# Fitting a minibinder to the tryptophan synthase alpha chain

A surface that mixes oily side chains with hydroxyls and carboxylates is awkward to bind. Covering the oily parts releases water, but burying the polar groups has a cost unless they find new partners. That is the problem at this site on the tryptophan synthase alpha chain of *Campylobacter jejuni*.

Target sequence: MVDFRKFYKENANVAYTVLGYPNLQTSEAFLQRLDQSPIDILELGVAYSDPIADGEIIADAAKIALDQGVDIHSVFELLARIKTKKALVFMVYYNLIFSYGLEKFVKKAKSLGICALIVPELSFEESDDLIKECERYNIALITLVSVTTPKERVKKLVKHAKGFIYLLASIGITGTKSVEEAILQDKVKEIRSFTNLPIFVGFGIQNNQDVKRMRKVADGVIVGTSIVKCFKQGNLDIIMKDIEEIFKK

Starting binder, with 66 residues and three helices: SEEAERQFLLAVLIVELEILHHFGAISDRQFREALGAGEDVPERVEPLEEFLRRTKERLKEAALRQ

The predicted pose of the binder on its target:
């Protein structure tokens, strides 16, 4: 398994994108310049089927990619043309993997330099078949933990974890920054009692001030919606500048 | 106990729903409906964060009464 600590020094800048948003040409141009970005670890979203959740910025981006005919095959072709020093991680739904074939997908992802998978709808109890293929090809299946995950559940989940721990901060913001930060700090401390893996936090990060605040809590910060929004206007130089501003130290 | 085990399983289910919501696989409305079916879902729109806190407090209180 890859050691994700090799991709960053003090704190990881983790970004999420939707491949094919606003189009594949922009996605490829961005990936060709990825090494000049502040991103250490890039999560690659692959649109597979029409999203259920209308009105979400990420769901709308996936719909745009699908409407242009983006699929897993065009994503694989795109990635075959990319060379990067940064970590590449797929964020995909299990149904895409299952339809492609578990081993075929994992083997192909490995050959393209993918080092981890995030599979949101796949619970730990349902993951045995995919874990076998991930272990066979040395790809990490990323463990997802919420601040609301019970301690006994955290212990069970992280026992077999590989790569990094994805900590969700989806709890309400009322009361807001100090209470939520204390809750996150307590959860990070709990996770660290069970594993030495790096812990990356993803929730509600809209700007550089949020990034700076979350760097104090965890080993890395995962920025999703705000990164996807950077791609809305389609000009690569502006996209790169906006990403630099989000992760500015 | 059976009730403690039931509350643990409900907490795990809530986390699974939170994950789906976090990644945009379900909408705010779908998430609220899954968590608070019927009487627990107010007619008025409220911040999702307040709804989650209130729902989890209710589940915790119910477990303590058992």

All structures and binding outcomes here are predictions, with no experimental measurements behind them. Each variant is built on the current lead, the best design so far, and compared with it. Changes are always to the binder, and target residues are labelled as such.

## Helix 1 and its surroundings

The first change is E50T, in helix 3, where the glutamate has no persistent contact with the target. Following this change, the target is expected to be bound about as well as by the starting design, which remains the current lead. Threonine finds no partner either, probably explaining the indifference.

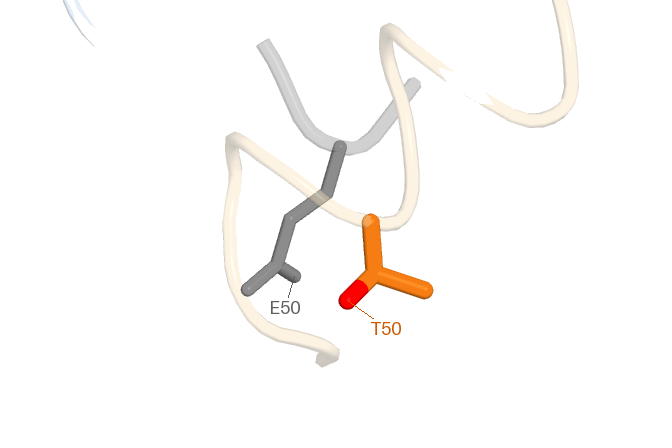
E50T with the old binder laid onto the new pose, the old side chain gray and the new one orange; target residues, blue in close-ups, are too distant to appear. These views use one predicted model apiece and draw its polar contacts as dashes; a bond that most other predictions lack is treated as absent in the text.

H22F replaces a helix 1 histidine that hydrogen-bonds to target Y166 and rests against target Y166 and L168. In this binder, it is predicted to be detrimental. Phenylalanine keeps both neighbours and reaches target S170, G202 and F203, but the hydrogen bond is gone, the binder shifts, and its E18 loses a bond to target S146. Extra packing seems a poor substitute for a polar partner to the tyrosine hydroxyl.

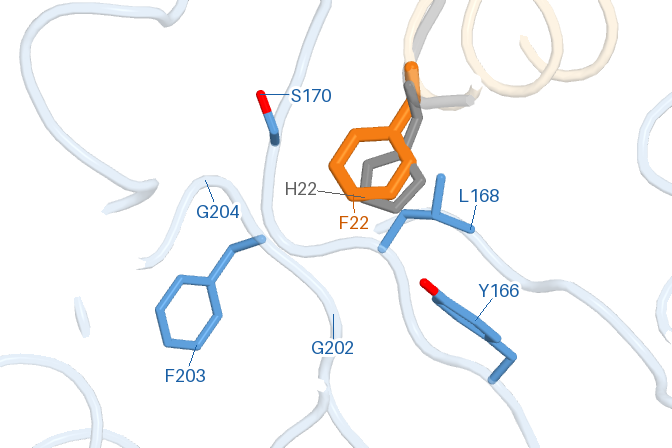
H22F with target Y166, L168, S170, G202 and F203.

In F8W+H22R+G24Y+Q30M, the same histidine changes along with F8, which lies against target P150 and R153, G24, which grazes target A53 and Y93, and Q30, which grazes target I52. Against this target, the variant is modelled as a far worse binder than the current lead. It cannot be placed reliably, so no contacts explain the result. Crowding by larger side chains is one possibility.

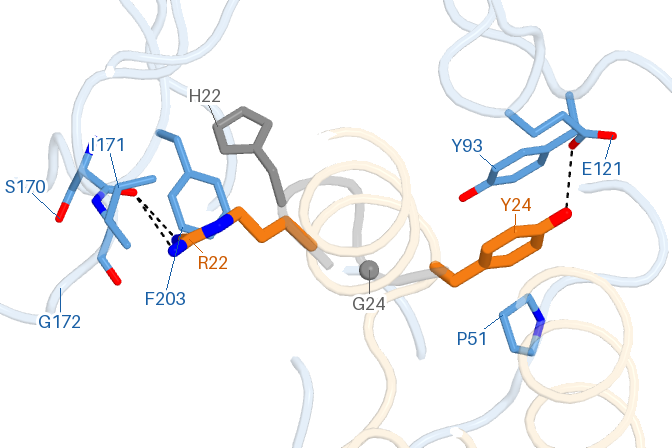
H22R and G24Y with target residues including Y93, E121, S170 and F203.

A25M+E49Q+R53T alters a loop alanine touching target Y93, a glutamate touching target I171, and an arginine with no regular partner. According to the structural model, it decreases binding. M25 extends to target P120 and E121, Q49 leaves target I171, and T53 just brushes target E126. The binder also moves, and its F23 loses a backbone hydrogen bond with target Y93. That displacement may outweigh the added packing, though no single change can be blamed.

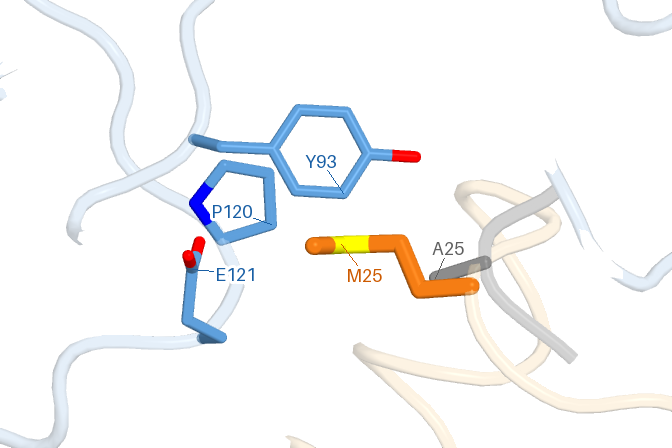
A25M with target Y93, P120 and E121.

Of the residues changed in Q7E+V15T+E33D+V45I, only V15 consistently touches the target, at S146 and T149. The computed effect on binding is unfavorable. T15 stays against target T149 and gains a hydrogen bond to target T148, while the other three remain out of contact. The new bond may not repay the cost of stripping water from a hydroxyl, or the other changes may affect the fold.

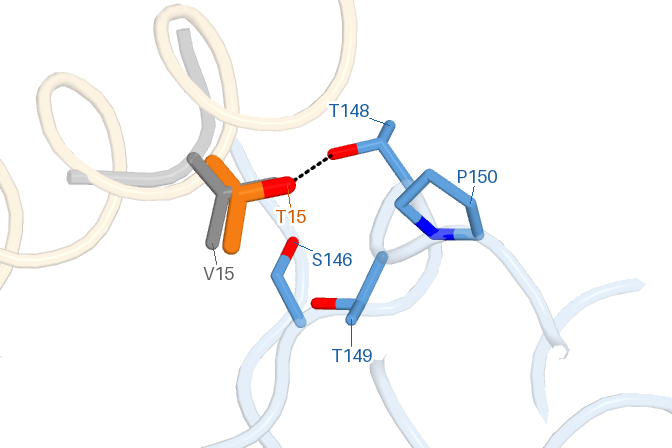
V15T with target S146, T148, T149 and P150.

## Helix 3 and the target's loops

L59M changes a helix 3 leucine that has no steady hold on the target. With this change, the target is predicted to be bound far better, and the variant becomes the current lead. In a shifted pose, M59 nestles against target Y48, Y93 and E121 and makes a backbone hydrogen bond with target Y48. The binder's K60 and A63 also meet target N95. Methionine is longer and more flexible than branched leucine and sits well against aromatic rings, which probably lets this stretch of helix settle onto the target.

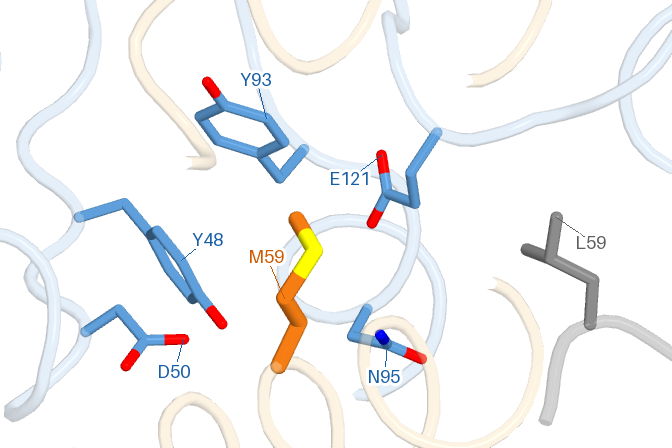
L59M, with the old binder laid onto the new pose, beside target Y48, D50, Y93, N95 and E121.

F8Y+D28S+A62N involves all three helices. F8 touches target P150 and R153, A62 touches target Y48, and D28 has a backbone hydrogen bond with target E56 despite their like charges. Applied to the current lead, the set is predicted to be roughly neutral and is not kept. Y8 retains its neighbours, S28 replaces the repulsion with another hydrogen bond to target E56, and N62 bonds to target Y48 and D50. These bonds may do little more than replace bonds to water.

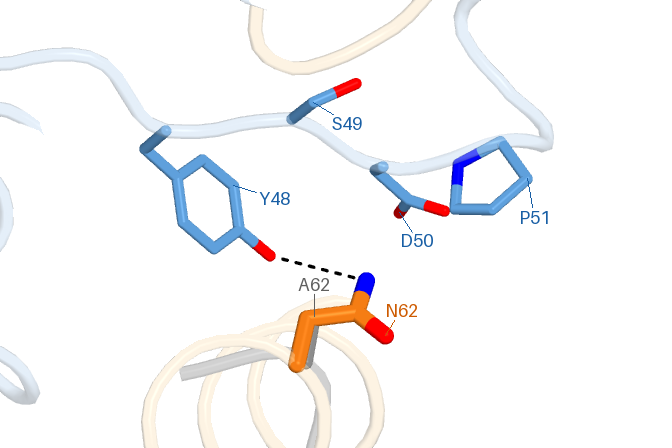
A62N with target Y48, S49, D50 and P51.

In R6N+S27T+D40N, the original R6 has no stable partner, S27 skims target E56, and D40 skims target G172 and I173. This variant is expected to be a far worse binder than the current lead. T27 leans on target A53, neither asparagine engages, and the pose shifts, costing binder H22 a hydrogen bond to the backbone of target G202. Favorable contacts also appear, so the interface does not readily explain so large a drop.

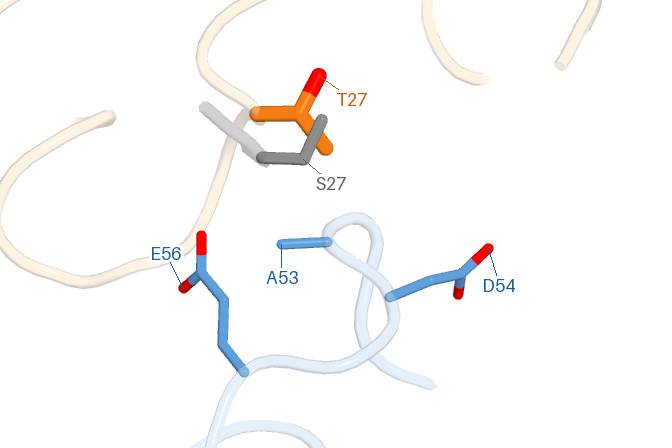
S27T with target A53, D54 and E56.

## Polar contacts along helices 1 and 3

E18S shortens a helix 1 glutamate that hydrogen-bonds to target S146 and T148 and touches target S170. According to the model, it sharply decreases binding. No trustworthy pose emerges. Serine is presumably too short to bridge the two hydroxyls, and this particular lead may depend on that bridge.

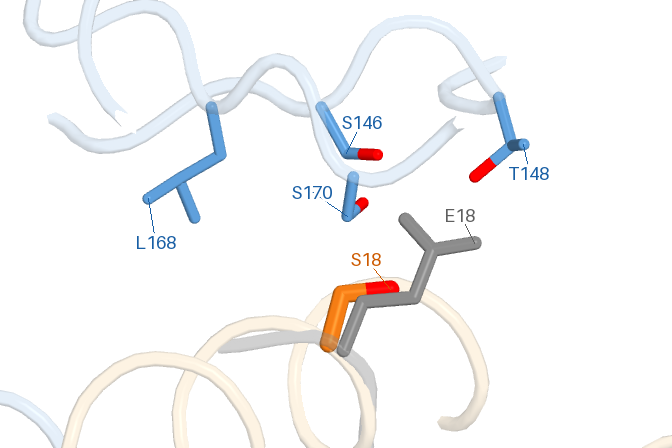
E18S with target S146, T148, L168 and S170.

F8Y, now on its own, adds a hydroxyl to the ring beside target P150 and R153. Its predicted effect is about neutral, and the current lead stands. Tyrosine touches the same residues, suggesting that the ring does the work.

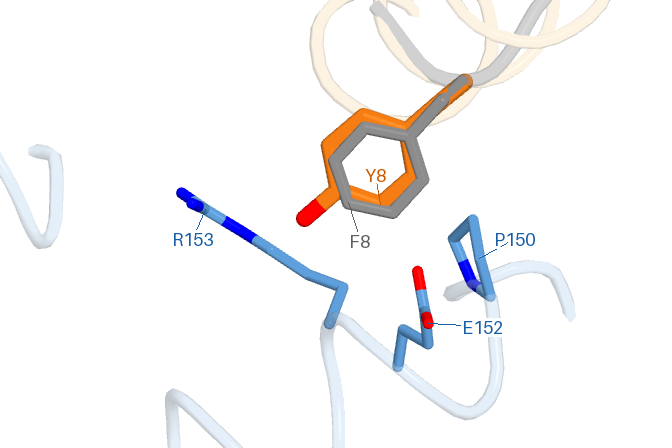
F8Y with target P150, E152 and R153.

E18Y+G38M+M59K+A62M replaces the glutamate bonded to target S146 and T148, a loop glycine without a partner, the methionine against target Y48, Y93 and E121, and the alanine on target Y48. After these changes, the target is expected to be bound far more weakly than by the current lead. The binder's placement is too uncertain to read contacts. A charge at binder position 59 or bulk at 18 could be responsible, but neither is isolated.

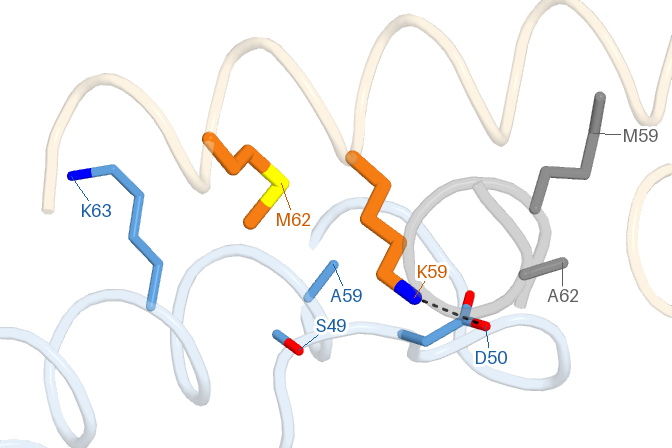
M59K and A62M, with the old binder laid onto the new pose, beside target S49, D50, A59 and K63.

F8Y+L48I+E57R+A62N revisits F8, on target P150 and R153, and A62, on target Y48, alongside two helix 3 residues outside the interface. In this binder, the combination is predicted to be slightly beneficial, and all four changes pass into the current lead. Y8 adds contact with target E152, N62 adds a hydrogen bond to target D50, and I48 and R57 remain unengaged. An amide suits a carboxylate, but F8Y and A62N also appear together in a neutral variant, so the source of the gain is uncertain.

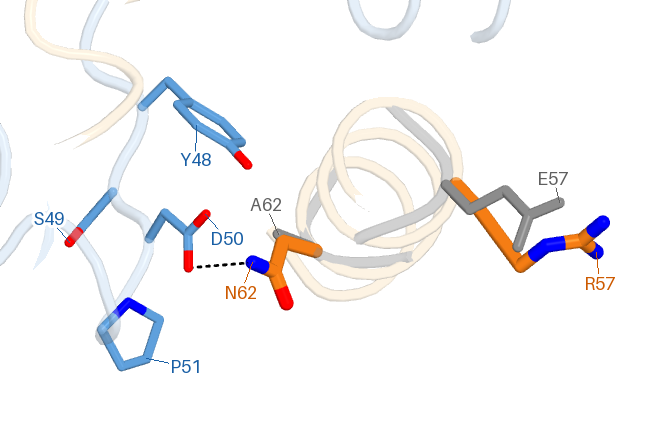
A62N and E57R with target Y48, S49, D50 and P51.

## Around target P120 and E121

L20H+Q30L+A63Q changes residues that rest on target E121, I52 and N95, respectively. The variant is computed to be a far worse binder than the current lead. H20 stays on target E121, L30 nearly loses target I52, and Q63 touches target Y48 and hydrogen-bonds to target N95. Elsewhere, binder A25 leaves target Y93 and binder D28 loses its backbone bond with target E56. The new side chains may unsettle the surrounding fit.

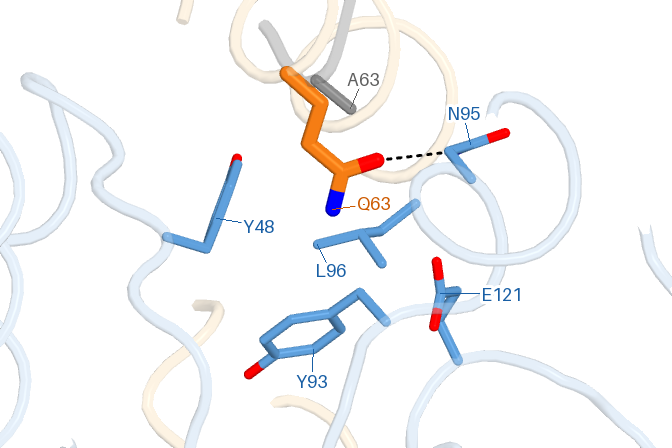
A63Q with target Y48, Y93, N95, L96 and E121.

In I19S+H22V+Q30I, the isoleucine being replaced lies against target P120, L144 and L168. The histidine bonds to target Y166 and the backbone of target G202, and the glutamine touches target I52. The model indicates that these changes greatly decrease binding. S19 keeps only target P120, V22 touches target L168 and F203 without hydrogen bonds, and I30 stays on target I52. Lost hydrophobic packing and lost polar pairing probably both contribute.

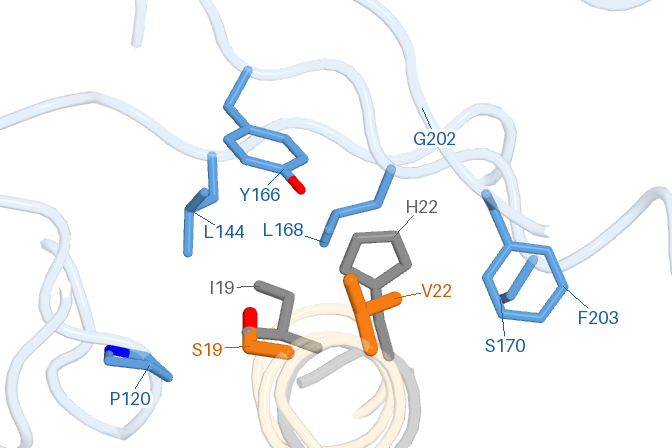
H22V and I19S with target residues including P120, L144, Y166, L168 and G202.

V15S+L20K+K56N+N62Y alters V15, on target S146 and T149, and L20, on target E121. It also replaces K56, bonded to the backbone of target E121, and N62, which touches target Y48 and bonds to target D50. The predicted effect is strongly detrimental. In a shifted pose, S15 touches target T148 and T149, K20 only brushes target P120 and E121, N56 bonds to target S123, and Y62 has no lasting contact. Several weakened contacts may add up, and K20 forms no compensating salt bridge.

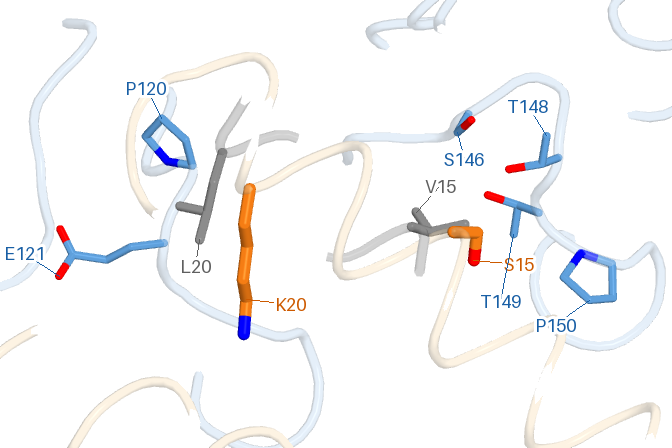
V15S and L20K with target P120, E121, S146, T148, T149 and P150.

## Helix 1 and the scaffold behind it

L17A+P47A+R54E changes three residues with no sustained target contact. Following these changes, the target is predicted to be bound better, and the variant becomes the current lead. The new residues do not engage either, and binder E18 loses some packing against target T148, so contacts do not explain the gain. Replacing proline with alanine might steady helix 3, but that change is not tested alone.

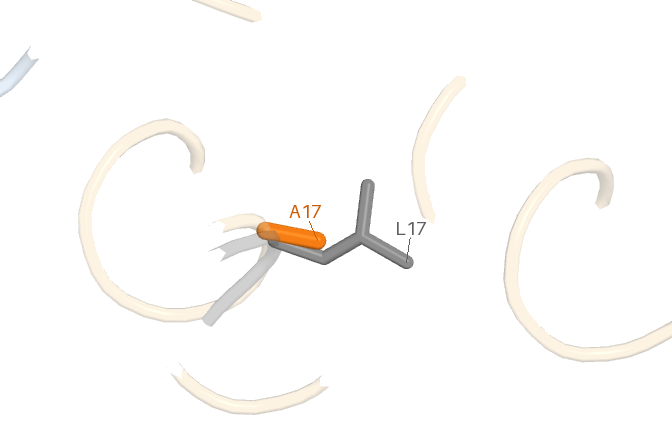
L17A, with no target residue near enough to be drawn.

E18S is tried on this lead too, again removing a glutamate bonded to target S146 and T148. Applied here, it is predicted to be about neutral, and E18 stays. S18 touches target S170, while binder H21 gains a hydrogen bond to that serine and binder H22 gains one to the backbone of target G202. These bonds, or the intervening changes, may cushion a loss that is severe in the earlier lead.

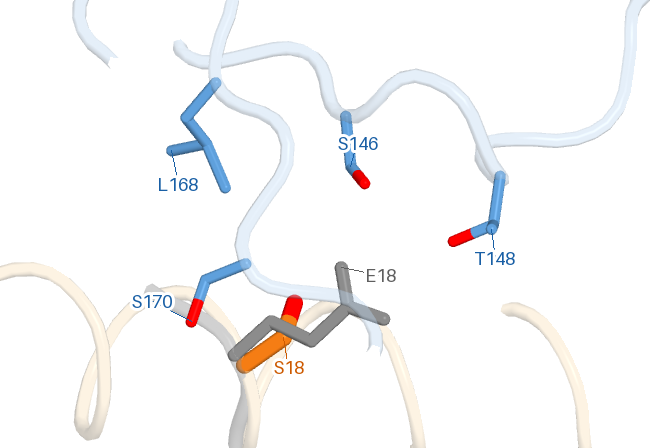
E18S with target S146, T148, L168 and S170.

## The whole interface

The best design carries F8Y+L17A+P47A+L48I+R54E+E57R+L59M+A62N. It is predicted to bind far better than the start, with a confidently modelled interface.

Final sequence: SEEAERQYLLAVLIVEAEILHHFGAISDRQFREALGAGEDVPERVEAIEEFLRETKRRMKENALRQ

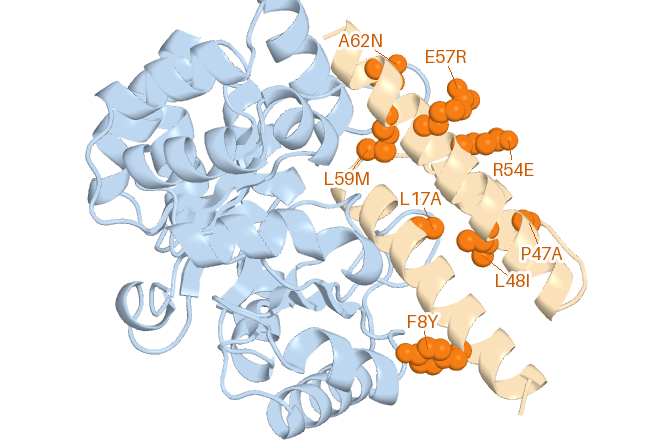
The final complex, with the target pale blue, the binder pale orange, and side chains that differ from the start as orange spheres.

On helix 1, the predictions favor hydrophobic side chains over the target's strands. I19 covers target P120, L144 and L168, and F23, which is never varied, lies against target M91, I118, P120, L144 and Y166. V15 and L20 flank them, and position 8 accepts phenylalanine or tyrosine beside target P150 and R153. Among the polar residues, histidine at 22 is favored as a partner for target Y166. Glutamate at 18 pairs with target S146 and T148, though its importance depends on the rest of the binder.

On helix 3, the clearest preference is methionine at 59, against target Y48, Y93 and E121. Around it, K56 and R58 form salt bridges with target E126 and D50, N62 hydrogen-bonds to target Y48 and D50, and a small A63 sits on target N95.

The predictions argue against trading H22's hydrogen bond for nonpolar packing. More tentatively, since these changes come in groups, they disfavor polar replacements at binder positions 15, 19 and 20, lysine at 59, and bulky residues at 24, 25, 62 and 63. They favor keeping both helices well seated over collecting extra contacts.